# Mutating a minibinder against a Longimonas DUF4019 protein

The target is a DUF4019 domain-containing protein from Longimonas.

Target sequence: MRIRQIMYGCGWLVLCSMLAACGPSEEEQAYAEEAQESATEWLALVDAKKYEASWSEAAGFFKTQITAEQWAQIVEQGQRQLDLGSFEGRTLIAARYTDSPPEQPQMSELSGQAPEEYVAIQYRADYGKTVIETIKLTREDGAWRVIGYHIRPKDGWPGP

Starting binder: QKARIVGLYIEFPGLTKEEAREMLERQEDWIEENASNLSEEELAELRARYQRYKDMLDDSDDDEEFDVTIDISANENGNVIPLLSMSRADSQ

Predicted structure:
Amino acid sequence: MRIRQIMYGCGWLVLCSMLAACGPSEEEQAYAEEAQESATEWLALVDAKKYEASWSEAAGFFKTQITAEQWAQIVEQGQRQLDLGSFEGRTLIAARYTDSPPEQPQMSELSGQAPEEYVAIQYRADYGKTVIETIKLTREDGAWRVIGYHIRPKDGWPGP
Amino acid sequence: QKARIVGLYIEFPGLTKEEAREMLERQEDWIEENASNLSEEELAELRARYQRYKDMLDDSDDDEEFDVTIDISANENGNVIPLLSMSRADSQ
């Protein structure tokens, strides 16, 4: 079963060009930039293995779905599954605001109020080999908070 | 493939047969280490699922590639479960 698929001062110029080519508003661009700051801070906690802190800083919706202890176990198990080397850095590929709920791939029931908007941010991260990290954030009480984390250890991200 | 909204979703596209087998064996080891935290129905379903993937690997050519995903989330009882899915990379 083949799953291939399939497309982001100078980084600033590329990001702005992509957003302008896709037609995002100035407001949507501002949301994406604000979410990038939040994602950077959140990922620093994960990189430092401060998993309970990363849970505490996530969206309220996220916190109603899993406990801090479950989140720490999830990330620790994910790092074991990935068998990656030491973290060496990341660079932004793209950030995009979407004015609709993110799709939920599992059949688990959700508790609390589901997100109605999000920013998806992609990074290229180096752990001895290259992975693509996708962070999804929603806006809660005027701040962008994490609701999801996705990792692809090889090229060829199919994208939204 | 949709990103995980809660939990962690990991994709391993284009694995070799040997890499896919190693990942599957790792999941089987997890099952044996955590059997007491799973219901009998859940355990049977995971064992049957992973047996089907072993059969798929046994039936494949040595140069075939596989797309593996691992969805790590809490089950209905609050236990963290890694769920592996596997398919042939060129099954179109």

All structures and outcomes are computed, so each verdict rests on a predicted interface rather than an experiment.

## Step 1: F12E + R26N

Problem: How does the starting binder respond to F12E in its first strand and R26N in its first helix?

Solution: The pair underperforms in silico, so the starting design remains the current lead. Binder F12 originally rests against target L82 and P153, while binder R26 hydrogen-bonds to the backbone of target Q81. The variant cannot be placed reliably. A charge on a nonpolar patch or the shorter reach of asparagine could be responsible.

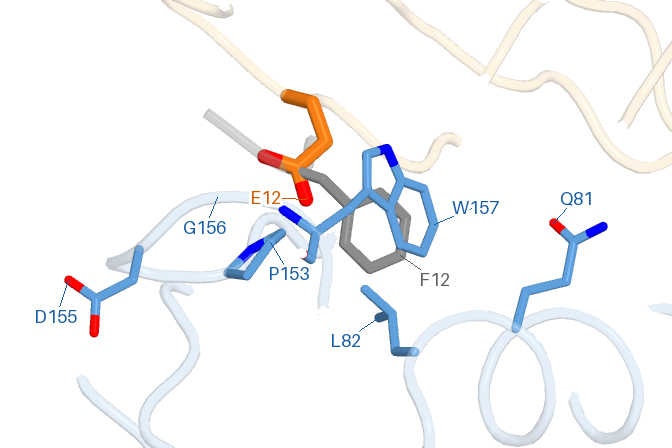
F12E near target L82, P153 and W157, with the old side chain gray, the new one orange and target residues blue. Only one of the repeated predictions is pictured each time, with dashes for its possible hydrogen bonds; the description keeps to bonds found in a majority of the models.

## Step 2: I72M

Problem: What does methionine do in place of I72, in the binder's second strand?

Solution: It is predicted to be tolerated, leaving the current lead unchanged. M72 keeps isoleucine's contacts with target I74 and Q77 and adds Q81. Elsewhere, binder E11 gains a hydrogen bond to target H150, while binder K2, I70 and P82 lose contacts. These changes may cancel out.

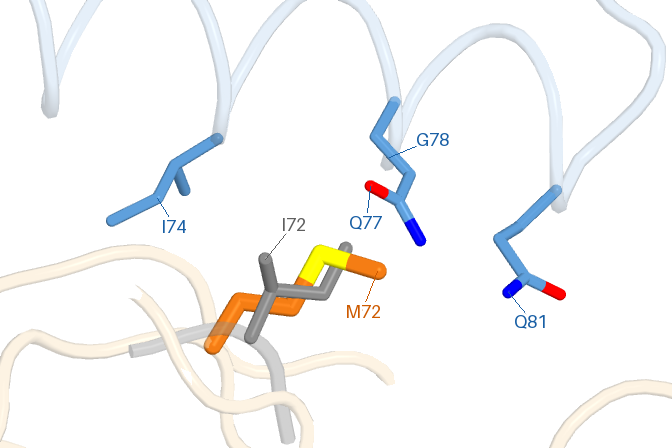
I72M beside target I74, Q77 and Q81.

## Step 3: I72P

Problem: What about proline at the same position?

Solution: It is predicted to be severely damaging. Isoleucine lies against target I74 and Q77, but proline yields no dependable complex. Proline lacks a backbone NH and restricts backbone geometry, so it probably distorts a strand that methionine preserves.

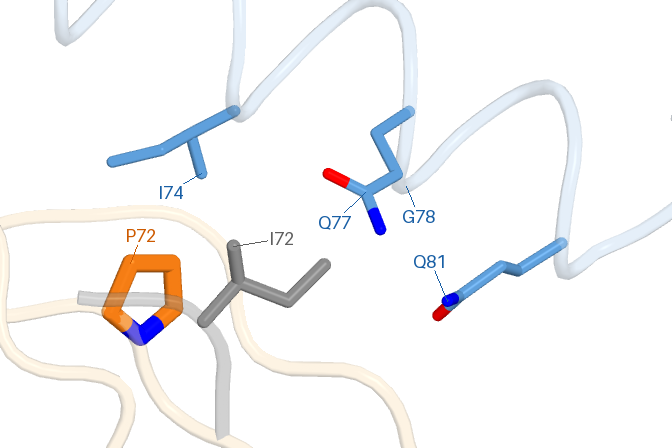
I72P with target I74, Q77 and Q81.

## Step 4: I70R

Problem: How does arginine fare in place of I70, also in the binder's second strand?

Solution: The mutation is computed to be highly unfavorable. I70 leans on target Q81, whereas the variant's placement is uncertain. A long, charged side chain may be unable to reproduce that compact packing.

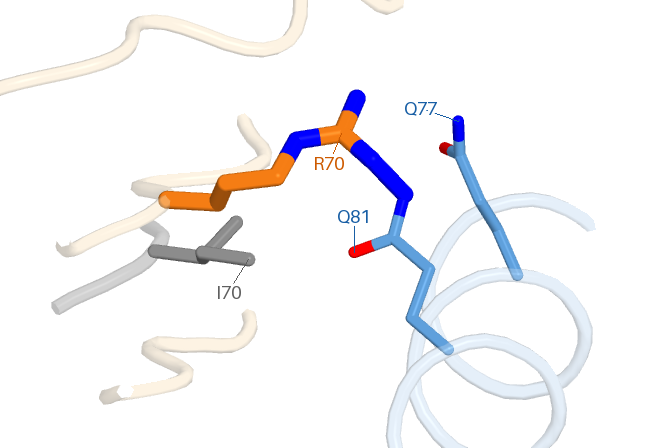
I70R near target Q77 and Q81.

## Step 5: I10W + Q92L

Problem: What follows from I10W in the binder's first strand and Q92L at its C terminus?

Solution: The variant underperforms in silico by a wide margin. Binder I10 fits against target G78 and L82, while binder Q92 has no lasting contact. Crowding of the target helix by tryptophan seems the likelier cause, but the new complex is unreliable and neither mutation is tested alone.

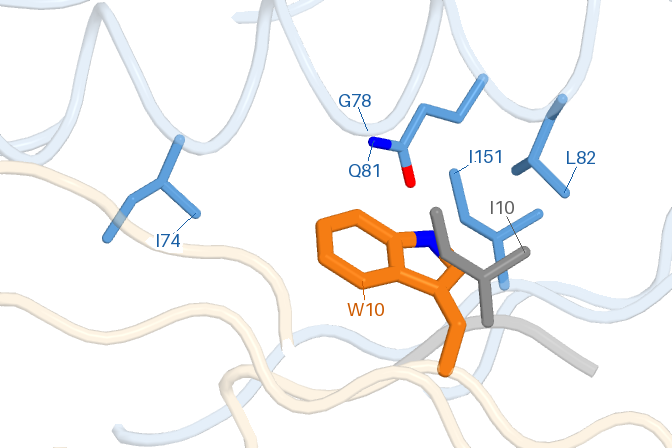
I10W among target G78, L82 and I151.

## Step 6: L8V + D67E

Problem: What is the effect of L8V and D67E, in the binder's first and second strands?

Solution: Together they are predicted to be tolerated, but they are not carried forward. Binder residue 8 trades target Y149 and I151 for the helix residues W71, I74 and V75, apparently exchanging one hydrophobic surface for another. Neither acid at binder position 67 engages the target steadily.

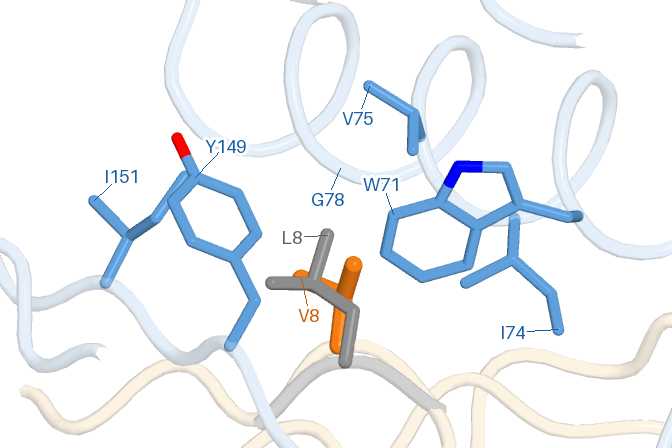
L8V with target W71, I74, V75, Y149 and I151.

## Step 7: A74S

Problem: What happens when A74, in the binder's second strand, gains a hydroxyl?

Solution: A74S is computed to be unfavorable. Alanine only grazes target I66 and Q70, and serine's contacts cannot be assigned with confidence. The hydroxyl may lose water without finding a hydrogen-bond partner.

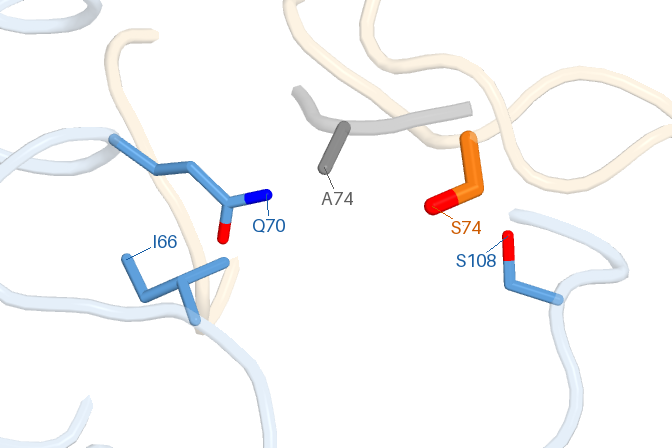
A74S, laid onto the earlier design's pose, near target I66 and Q70.

## Step 8: G7I

Problem: How does isoleucine do in place of G7, in the loop before the binder's first strand?

Solution: It is predicted to be damaging. Glycine brushes target F62, W71, I74 and Y149, but despite these hydrophobic neighbours, isoleucine gives no convincing arrangement. The site may lack room, or the loop may need glycine's flexibility.

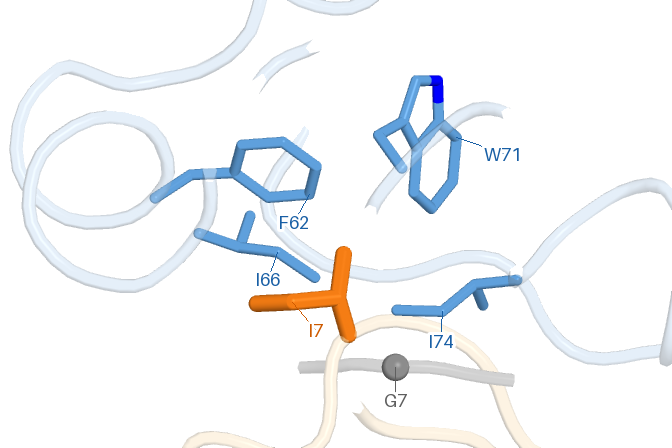
G7I beside target F62, W71 and I74.

## Step 9: D71N

Problem: What does removing the charge of D71 do in the binder's second strand?

Solution: The mutation is computed to be neutral, and the current lead stays. Neither side chain holds a steady target contact. The binder shifts, its K2 leaving target E103 and its I5 leaving target F61 and Q104, which suggests that these loop contacts are adaptable.

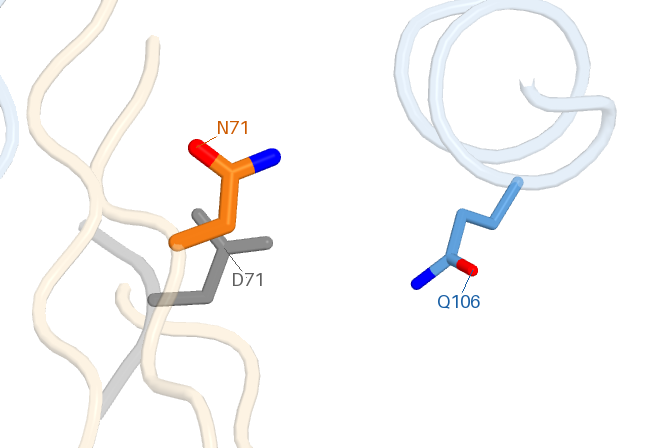
D71N with target Q106.

## Step 10: V6A + P82M

Problem: How do V6A in the binder's N-terminal loop and P82M in its third strand fare together?

Solution: The pair outperforms the current lead in silico and replaces it. A6 retains target Q65 and I66 but releases F62, and binder residue 82 moves from target Q77 to Q81. Binder A3 also reaches target K136. Either a less crowded loop or a more regular strand could explain the gain.

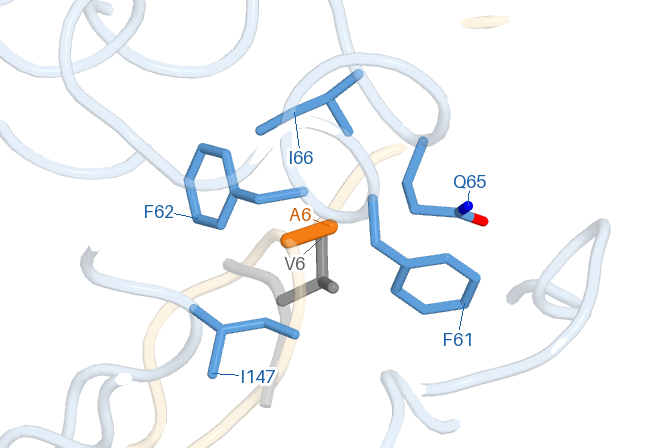
V6A near target F62, Q65 and I66.

## Step 11: M82F

Problem: What if the binder's new M82 becomes phenylalanine?

Solution: This is predicted to be strongly damaging. Methionine lies against target Q81, while the variant has no trustworthy placement. A broad, rigid ring may not fit where small proline and flexible methionine do.

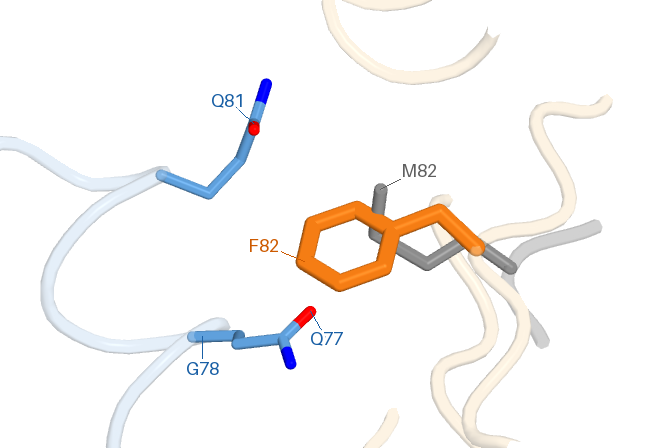
M82F beside target Q77, G78 and Q81.

## Step 12: F12Y

Problem: What does a hydroxyl on F12 do in the binder's first strand?

Solution: F12Y is predicted to be advantageous and joins the current lead. Phenylalanine here touches target L82, P153 and W157. Tyrosine gives up L82, keeps the other two and hydrogen-bonds to target Q81, which binder I10 now also touches. The benefit plausibly comes from adding a polar anchor while preserving aromatic packing.

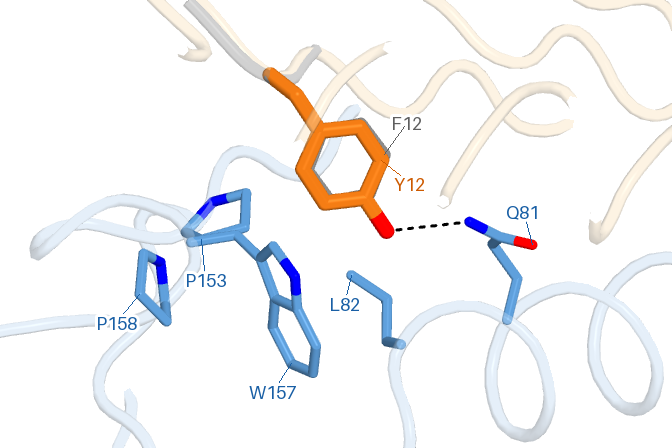
F12Y with target Q81, L82, P153 and W157.

## Step 13: A6I + Y9I

Problem: What results from isoleucines at binder loop position 6 and first-strand position 9?

Solution: The combination is computed to be very unfavorable. In the current lead, A6 meets target F62, Q65 and I66, of which the isoleucine loses I66. Binder I9 preserves tyrosine's packing with target H150 and its backbone bond to I151. Binder A3 loses a backbone bond to target E103 and contacts with K136 and G148. This step alone cannot assign blame.

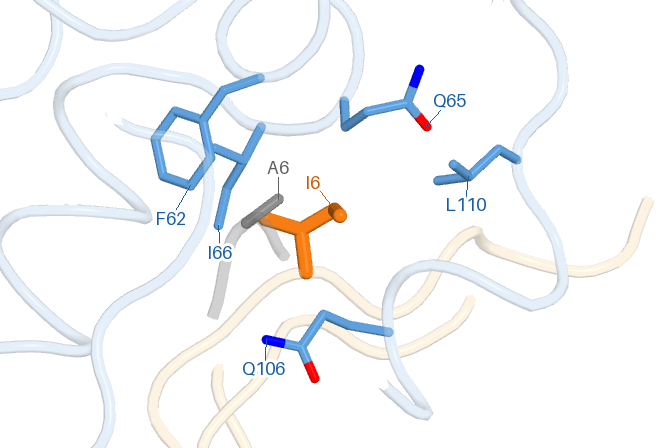
A6I near target F62, Q65 and I66.

## Step 14: Y9I + A74P

Problem: How does Y9I fare when paired with A74P in the binder's second strand?

Solution: This pair is computed to be favorable and becomes the current lead. The binder shifts, and I9 adds a backbone hydrogen bond to target Y149 while keeping H150 and I151. P74 covers target I66 as well as Q70, alanine's partner. Longer strand pairing, extra nonpolar packing or both may help. Binder A3 loses the same contacts as in step 13, so their loss alone is unlikely to explain that setback.

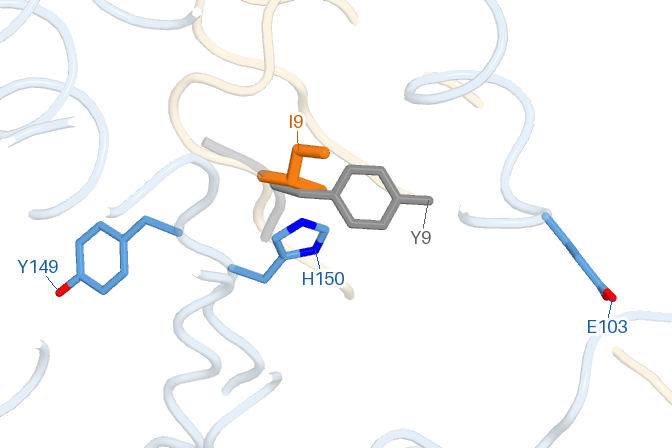
Y9I beside target Y149 and H150.

## Step 15: A6I

Problem: What does the binder loop mutation A6I do by itself?

Solution: It underperforms heavily in silico. Alanine now only skims target F62 and L110, whereas isoleucine presses on F61, F62 and Q65, and binder E11 loses its hydrogen bond to target H150. The added bulk may disturb the adjoining strand. This also makes A6I the likelier culprit in step 13.

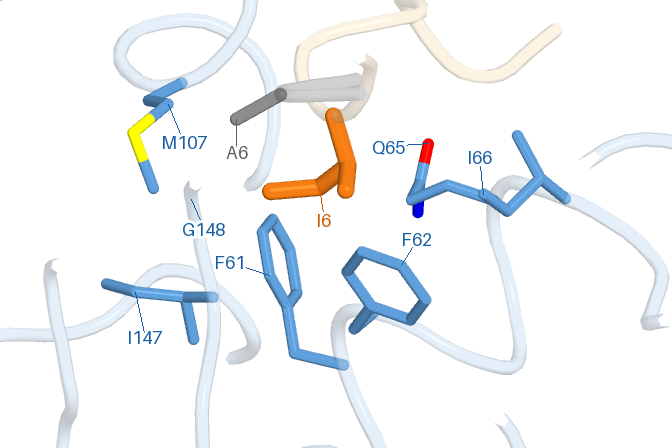
A6I with target F61, F62 and Q65.

## Step 16: R4P + E11T

Problem: What comes of R4P in the binder's N-terminal loop and E11T in its first strand?

Solution: The pair is predicted to be tolerated and is not adopted. Binder residue 4 lets go of target E109. T11 loses target R152 but packs against H150 and retains the hydrogen bonds to H150 and the I151 backbone, which may be what matters most here.

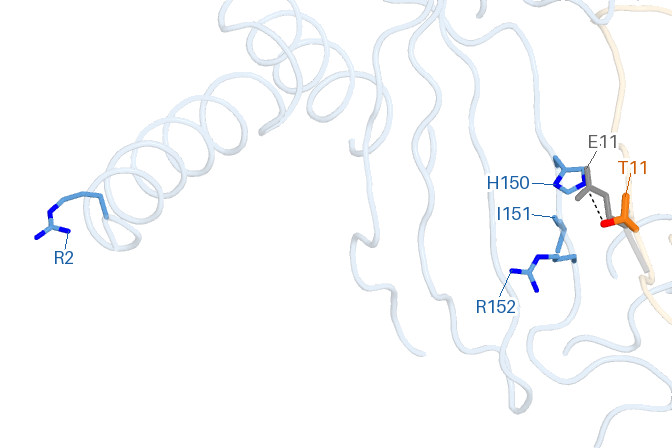
E11T near target H150, I151 and R152.

## The resulting design

The best design carries V6A + Y9I + F12Y + A74P + P82M. It far outperforms the start in silico, and its interface is predicted with confidence.

Final binder: QKARIAGLIIEYPGLTKEEAREMLERQEDWIEENASNLSEEELAELRARYQRYKDMLDDSDDDEEFDVTIDISPNENGNVIMLLSMSRADSQ

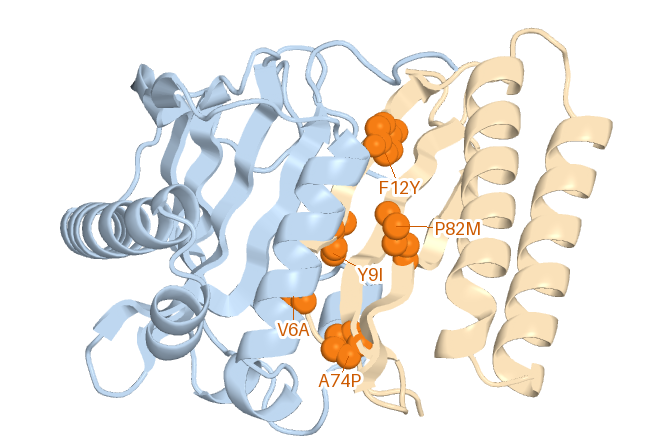
The final complex, with the target pale blue, the binder pale orange and side chains that differ from the start as orange spheres.

## What this target wants from a binder

The predictions favor a binder strand that pairs with target Y149 and I151 through the backbone of positions 9 and 11. Along it, they favor aliphatic residues at 8 and 10, a hydrogen-bond partner for target H150 at 11, and tyrosine at 12 to bridge target Q81, P153 and W157. Binder E19, M23 and R26 also gather around target W157.

The target helix from Q70 to Q81 is covered by nonpolar side chains: binder I70, I72 (or methionine), P74 and V80. Binder A6, I9, P74 and M82 all arrive in pairs, so their individual benefits are uncertain, and M82 is not among the final contacts.

The predictions argue against isoleucine at binder position 6 or 7, arginine at 70, proline at 72, serine at 74 and phenylalanine at 82. Tryptophan at 10, glutamate at 12 and asparagine at 26 are suspect, though tested only in pairs. Overall, the predictions favor backbone pairing and close fit over added bulk.